# Engineering a nanobody against a bacterial plasmid stabilization protein

Target, a bacterial plasmid stabilization protein: MNSAKFDPEAQAEFLSAVMYYEKCQEGLGRRFRLLVESAVQKIVESPFIYRTLKAPFRRYLLPKFPYSIIYSIEPDHIRIIAVAHNKRKPGYWSNRFQNLQKSSDK

Starting nanobody binder, numbered sequentially along the chain: QVQLVESGGSLVQPGGSLRLSCAASGRTSSIRAMGWFRQAPGKEREFVAAILLSLGITNYADSAKGRFTLSRDNTKNTVYLQMNSLKPDDTAVYYCAADRDWFLTLENGEADYWGQGTQVTVSS

Predicted starting complex, target first:
Amino acid sequence: MNSAKFDPEAQAEFLSAVMYYEKCQEGLGRRFRLLVESAVQKIVESPFIYRTLKAPFRRYLLPKFPYSIIYSIEPDHIRIIAVAHNKRKPGYWSNRFQNLQKSSDK
Amino acid sequence: QVQLVESGGSLVQPGGSLRLSCAASGRTSSIRAMGWFRQAPGKEREFVAAILLSLGITNYADSAKGRFTLSRDNTKNTVYLQMNSLKPDDTAVYYCAADRDWFLTLENGEADYWGQGTQVTVSS
């Protein structure tokens, strides 16, 4: 398992969170980015050890920020499905799984 | 200590497509983001698109969304800008840029490394 791929909605959530935190305080967006980078690296290194939600979804809870990384394990990569604020409706991202399976076929 | 070499700039008719490439060499392990800027005659250089290499996350200027796609080759330290539905307003010198710290800094027009530029001309 060599890489992670972000769903389009997860990319948007990540960028929005980075911009939000940077507006709150100079440098805070950078700290958020670094923690997400570290989290994704840890997930890629040990994808099966983090909390299972409803299959196939797993959750990595970020330290210091009220966000979680929602991911699934695919045959050749880790799919990052959401960068989810912990206060949002649980499972709001669940329909994203179906939308991207077709694009991986080319 | 990082060198960026662009290629692929050309003359193209309106509605056409081009693919730009940027290859990074040298101490590339320090680079966290790569992207593209452009500068039309008499205008300031403006952000087009960037990718955060660690996560593969892309960001686009409003003028590029829906028409341009930034991608990378994970094995070659190379990024590509696929430009579709080109318009005369896209005529510019396109510069590859790379940054050691953060792609948000790259979006603000600041970057640690710059390429020489490649000319894209959209004209009939």

Every structure and binding outcome here was predicted by computation rather than measured.

## The CDR loops against the target helices

Trial 1 introduced R32D, I57N and F103M into the binder and ranked far lower than the starting sequence. In CDR1, R32 had sat near the like-charged target R33. I57 in CDR2 had rested against target F6, Q11, F14 and L15, and F103 in CDR3 against target L15. The variant could not be placed reliably, perhaps because polar asparagine suited the largely hydrophobic patch around position 57 poorly.

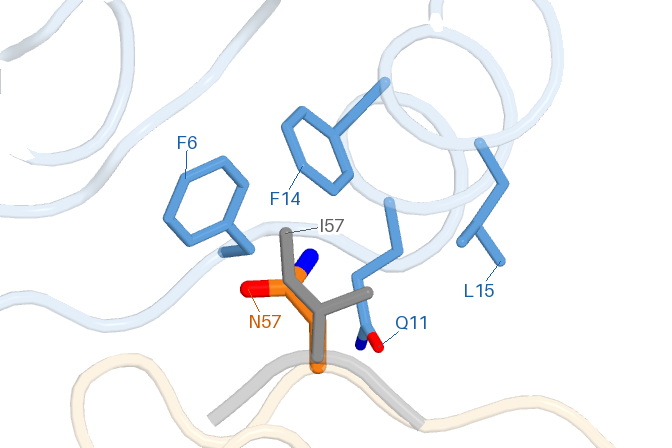
I57N overlaid on the starting pose, with the old side chain gray, the new one orange, and target F6, Q11, F14 and L15 blue. These views use one predicted model apiece and draw its polar contacts as dashes; some don't hold up in repeat predictions, and the text doesn't count them.

Trial 2 combined R32Y, L52S and F103E, and the modelled interaction became much weaker. Binder L52 had lain against target F14 and R33, but no dependable binding geometry remained. Shrinking that leucine and bringing a charge toward target L15 probably sacrificed nonpolar contact.

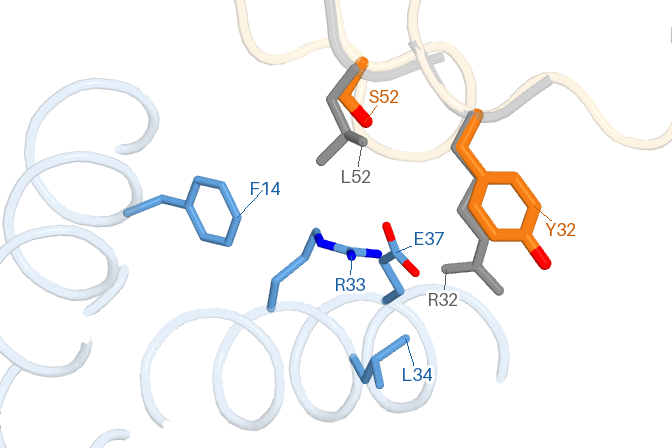
R32Y and L52S overlaid on the starting pose beside target F14, R33, L34 and E37.

In trial 3, I57V, W102I and E107G together were predicted to improve binding. The smaller V57 kept the same partners as isoleucine. I102 retained the tryptophan's contacts with target V18 and R33 and added F14, while binder L106 newly reached target V18. Position 107 made no steady contact either way. A less bulky CDR3 may have fitted the helical surface better, although no substitution was tested alone. This variant became the parent sequence.

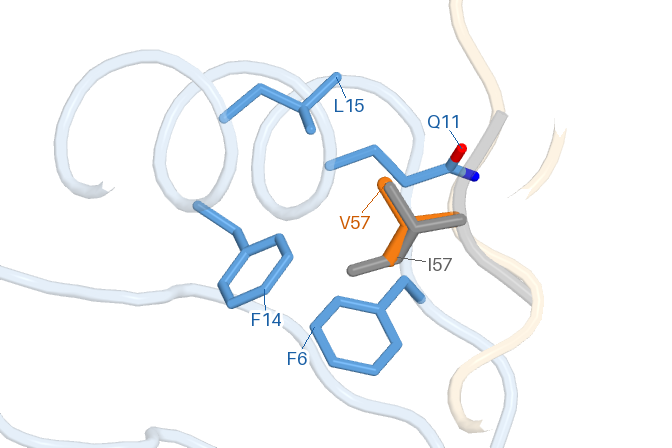
I57V among target F6, Q11, F14 and L15.

## CDR2 and the patch around target F14

Trial 4, with S54Y, L55D and V57G, was far inferior to the parent sequence by the score. Binder S54 had hydrogen-bonded to target E37, and L55 had nestled among target F6, F14, E37 and V40. The new complex was uncertain. An aspartate at 55 would plausibly be repelled by target E37, and glycine at 57 offered no side chain to cover the aromatic rings.

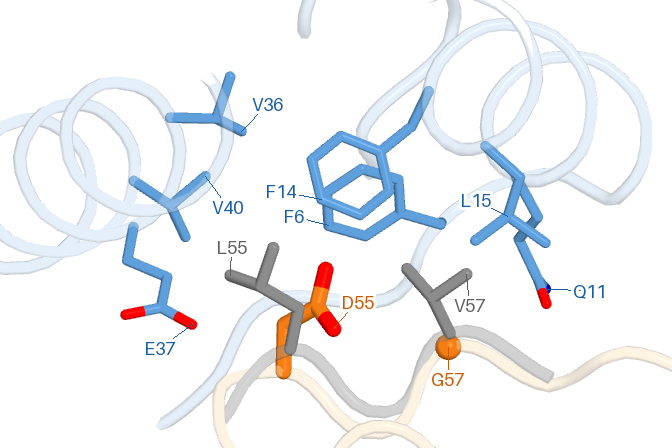
L55D and V57G overlaid on the parent pose near target F6, F14, E37 and V40.

Trial 5 made L52F, V57I and D101G and ranked much lower. F52 added target L15 to its contacts, and I57 kept the valine's partners. D101 had touched target R30 and formed a salt bridge with R33, whereas glycine only grazed R33. Binder S54, I102 and L106 also lost their packing with target E37, F14 and V18, respectively, although I102 gained target R30. These scattered changes suggested a less favorable seating of both loops.

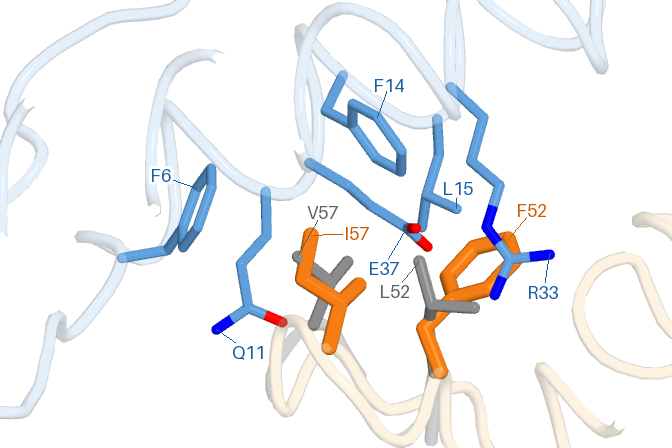
V57I and L52F with target F6, F14, L15 and R33.

The substitutions of trial 6, L52I, L55F and T105I, were predicted to be very harmful. Both binder leucines had contacted target F14, and T105 had leaned on target L15. The variant had no trustworthy pose despite its nonpolar replacements, which suggested that side-chain shape mattered as well as hydrophobicity.

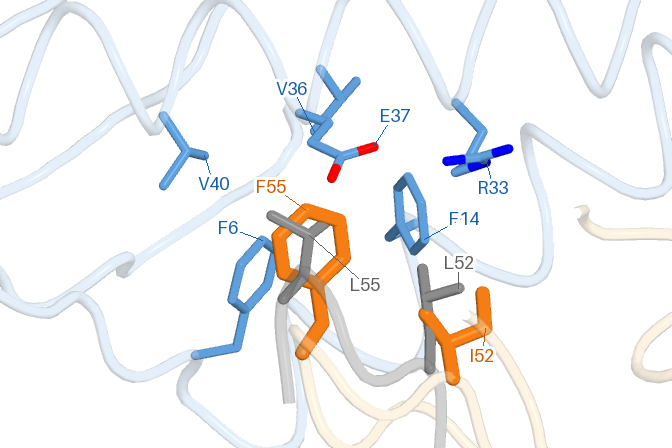
L55F and L52I near target F6, F14, R33 and V40.

Trial 7 paired L55I with D101Y, and the modelled interaction weakened sharply. Isoleucine branches closer to the backbone than leucine and may have fitted poorly among target F6, F14 and V40. Tyrosine also put a bulky ring where aspartate had met target R30 and R33. Without a reliable model of the complex, neither explanation could be checked.

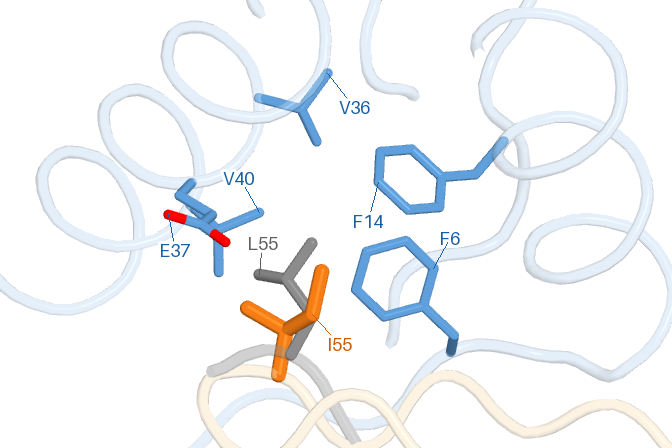
L55I overlaid on the parent pose among target F6, F14, V36, E37 and V40.

S54Y, L55Y and D101G made up trial 8 and were predicted to impair binding severely. The binder's position became uncertain. Two adjacent tyrosines probably crowded the space where serine had bonded to target E37 and leucine had met target F6, F14 and V40.

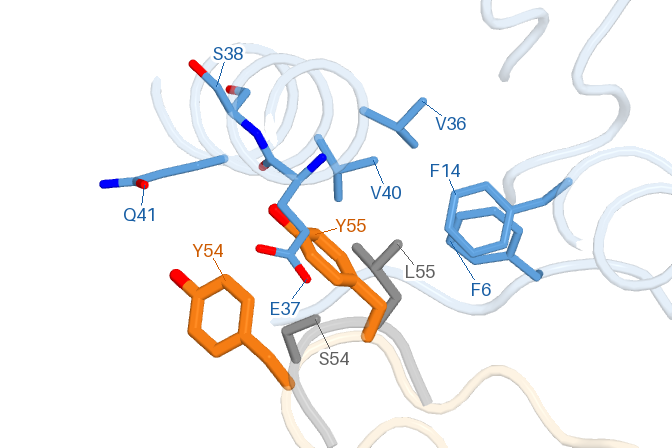
L55Y and S54Y overlaid on the parent pose beside target F6, F14, E37 and V40.

Trial 9 tested L52D, V57N and F103A, which ranked far lower. The replaced side chains were all nonpolar, with L52 and V57 sharing target F14, and F103 by then lying against target E22. No convincing complex emerged, consistent with a need for hydrophobic cover over target F14.

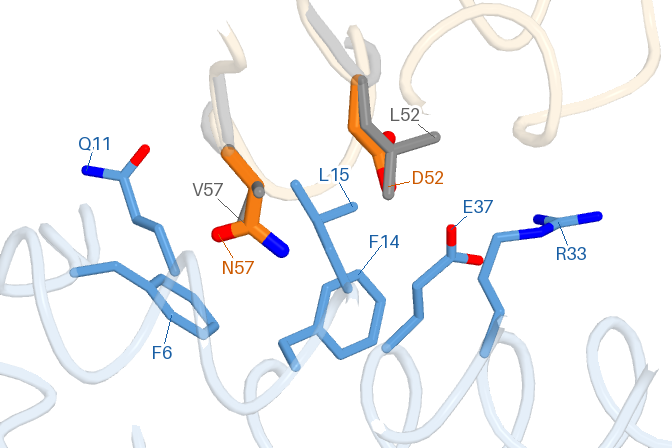
V57N and L52D overlaid on the parent pose near target F6, F14, L15 and R33.

## The helical face from target L15 to E22

Trial 10 introduced F103L and E110R and was superior by the score. L103 only brushed target E22, where phenylalanine had made fuller contact, and position 110 had no steady partner before or after. The contacts did not explain the gain. Both substitutions were carried into the new parent sequence.

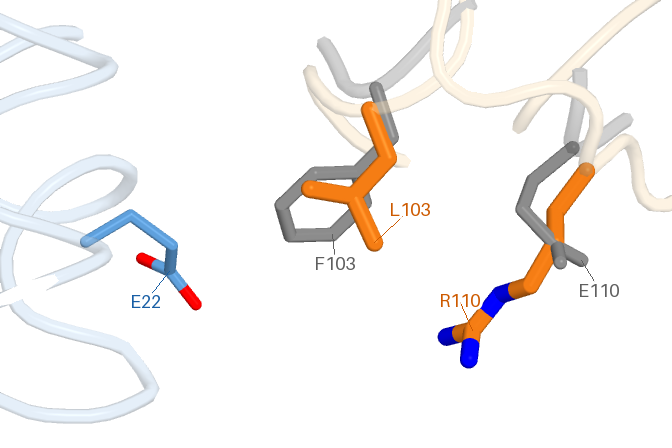
F103L and E110R, shown with target E22.

With L55I, V57N and L106V, trial 11 gave a much weaker modelled interaction. Binder L55 and V57 had both covered target F6 and F14, while L106 had spanned target V18 and M19. The variant could not be positioned with confidence, possibly because both nonpolar patches were disturbed at once.

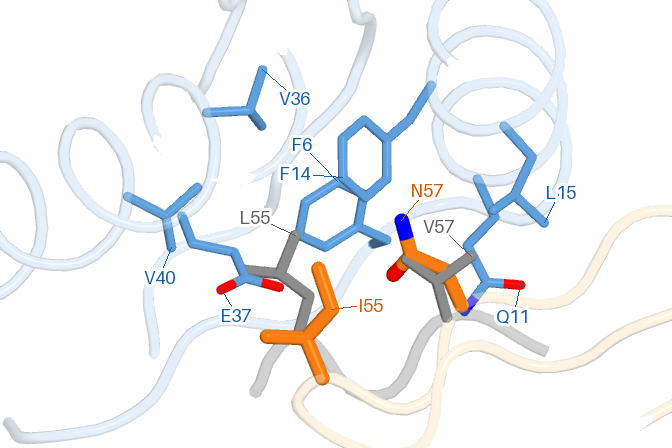
L55I and V57N with target F6, F14, L15 and V40.

Trial 12 combined V57T and N59F and was predicted to be strongly harmful. Both original residues had touched target L15, and the new arrangement was unresolved. Threonine resembles valine in shape but carries a hydroxyl that is costly to bury. That polarity, the bulk of F59, or both could have been responsible.

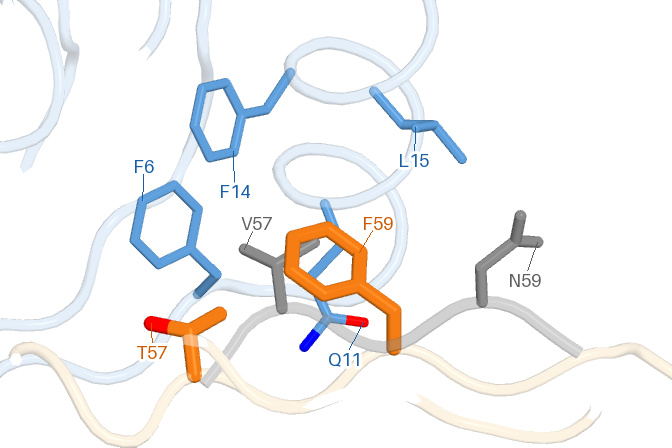
V57T and N59F beside target F6, Q11, F14 and L15.

In trial 13, V57N, D101S and T105M ranked far below the parent sequence. Serine removed the charge that had paired with target R33, while T105 had only skimmed target L15. No reliable pose was found, and a polar residue at binder position 57 was again a plausible cause.

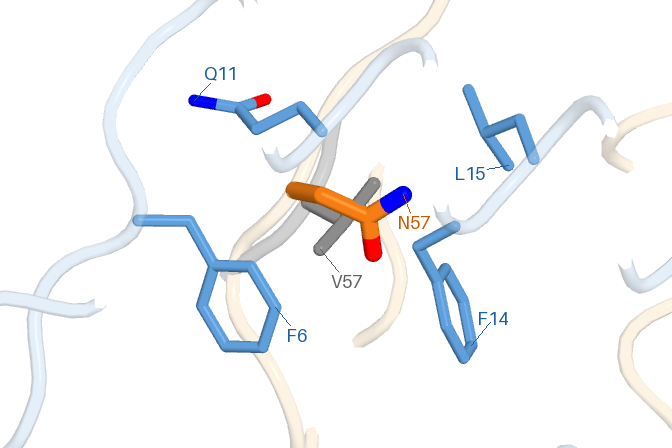
V57N overlaid on the parent pose among target F6, Q11, F14 and L15.

Trial 14 made V57T, D101W and L103H, a set predicted to impair binding greatly. It added polarity beside target F14, bulk near target R30 and R33, and a polar ring where leucine had lightly met target E22. The complex was too uncertain to separate these effects.

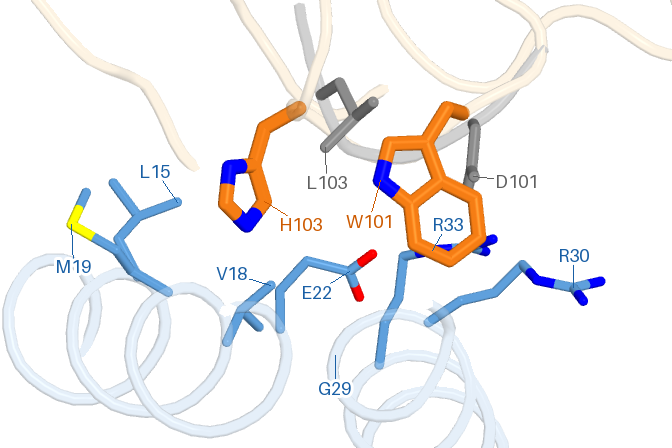
D101W and L103H overlaid on the parent pose near target V18, E22, R30 and R33.

## Loop contacts around target V18 and R33

Trial 15 paired T105Q with L106F and ranked lower. Q105 made fuller contact with target L15 than threonine had, and F106 kept the leucine's partners, target V18 and M19. No contact loss accounted for the decline.

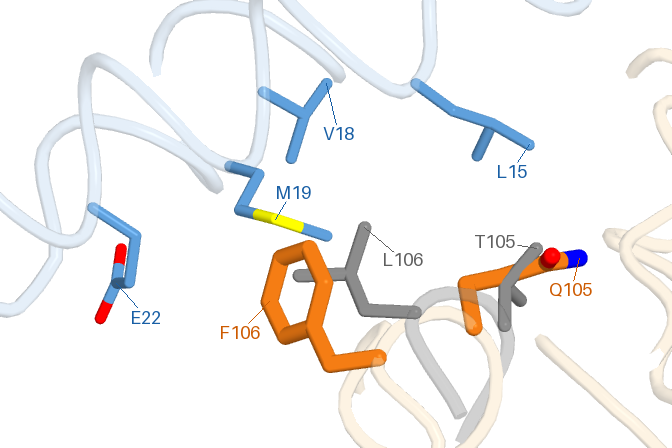
L106F and T105Q with target L15, V18, M19 and E22.

R32D, I102L and T105L, in trial 16, were predicted to be harmless, leaving the ranking about the same. D32 replaced a like-charge pairing with salt bridges to target R30 and R33, but binder D101 lost its own bridge to R33. L102 exchanged target F14 for G29 and R30, and L105 settled against target L15. Gains and losses may have cancelled, and the parent sequence was retained.

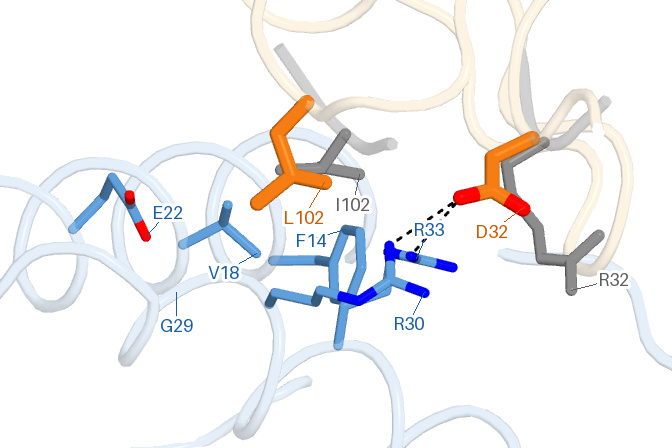
I102L and R32D near target F14, V18, R30 and R33.

Trial 18's neighbor in CDR3 was not involved in trial 17, which made L55A, I102W and L106F and was far inferior by the score. Alanine removed most of the side chain that had reached target F6, F14 and V40, while two larger rings replaced residues touching target V18. The pose was unreliable. Since W102 and F106 had each appeared in a well-defined complex, a gap at position 55 was a reasonable suspect.

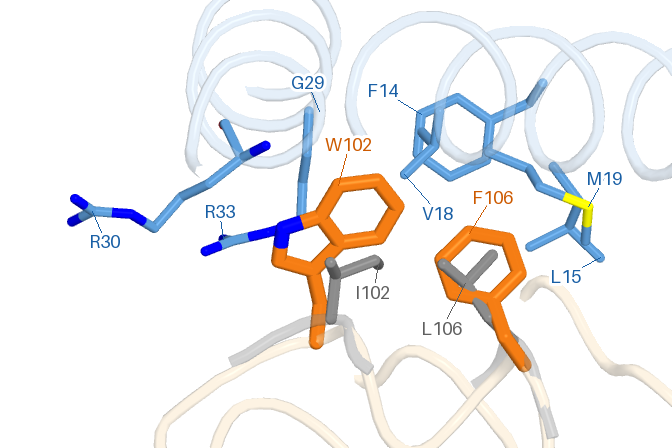
L106F and I102W overlaid on the parent pose beside target F14, V18, M19 and R33.

Trial 18 introduced L104R, T105I and L106M, and the modelled interaction became stronger. Neither R104 nor I105 held a steady contact. Position 106 moved from target V18 and M19 to L15, and binder L103 took over the vacated pair. I102 left target V18 and R33 and met L15, while D101 lost its salt bridge to target R33. CDR3 had apparently found a better nonpolar fit that did not need that bridge. This variant became the parent sequence.

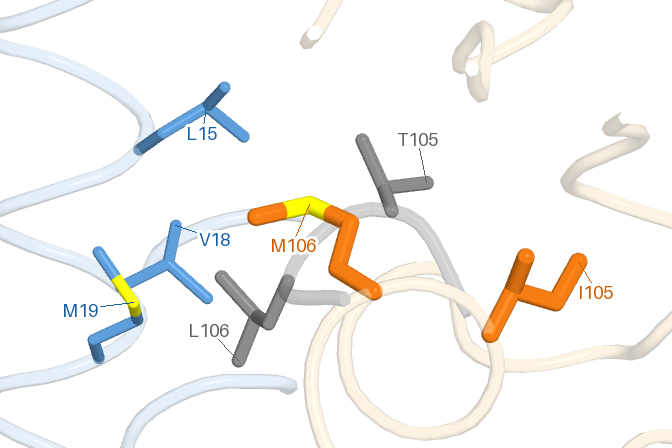
L106M and T105I with target L15, V18 and M19.

Trial 19 combined L52D, S54P and I102V and ranked far lower. D52 formed a salt bridge with target R33 but gave up F14. P54 touched target E37 without the serine's hydrogen bond, and V102 left target L15, only grazing R33. Binder R32 gained a salt bridge to target E37, and L103 reached target G29. The new charge pairs seemingly could not repay the lost packing and hydrogen bond.

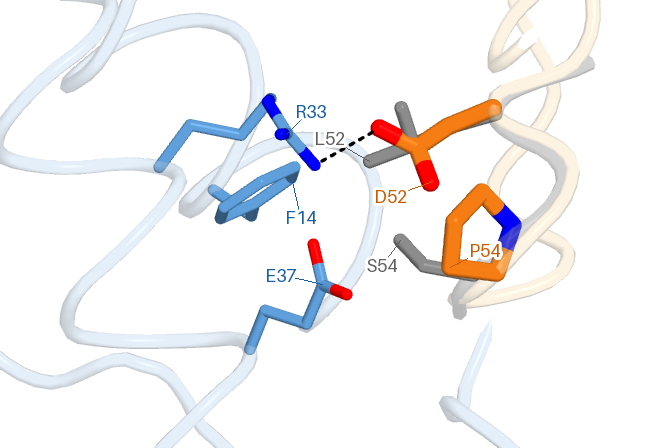
L52D and S54P beside target F14, R33 and E37.

## The interface as a whole

The best design came from trial 18 and ranked far higher than the start. It carried I57V, W102I, F103L, L104R, T105I, L106M, E107G and E110R, and its interface was predicted with confidence.

Final sequence: QVQLVESGGSLVQPGGSLRLSCAASGRTSSIRAMGWFRQAPGKEREFVAAILLSLGVTNYADSAKGRFTLSRDNTKNTVYLQMNSLKPDDTAVYYCAADRDILRIMGNGRADYWGQGTQVTVSS

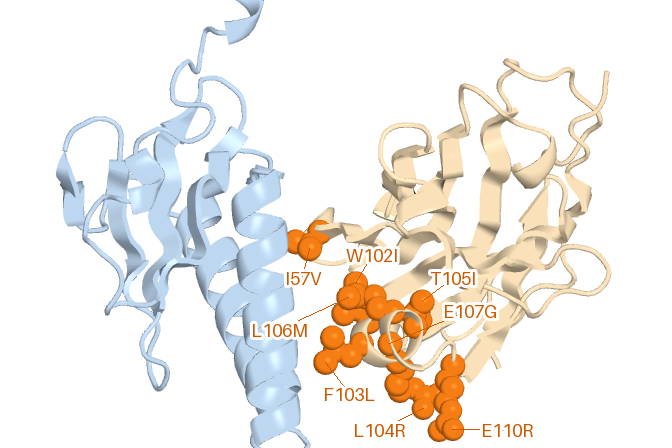
The final complex, with the target pale blue, the binder pale orange, and side chains that differ from the start as orange spheres.

The predictions favored a binder whose CDR2 covered the patch around target F6 and F14 with aliphatic side chains: leucine at 52 and 55, and valine or isoleucine at 57. Small hydroxyl residues supported this core, with S54 hydrogen-bonding to target E37 and the unvaried T58 to target Q11, while N59 rested against target L15. In CDR3, they favored nonpolar, nonaromatic residues, with I102 and M106 against target L15, and L103 across target V18, M19 and E22. Arginine was accommodated at binder positions 104 and 110, which had no steady contacts.

Because substitutions always came in groups, preferences at single positions remained inferences. The combinations to avoid were those that replaced binder L52, S54 or L55, or put glycine or a polar residue at 57. Variants replacing D101 also ranked poorly, but all altered CDR2 as well, and the best design lacked the D101 salt bridge. Overall, the predictions favored well-fitted nonpolar contact over additional charge pairs.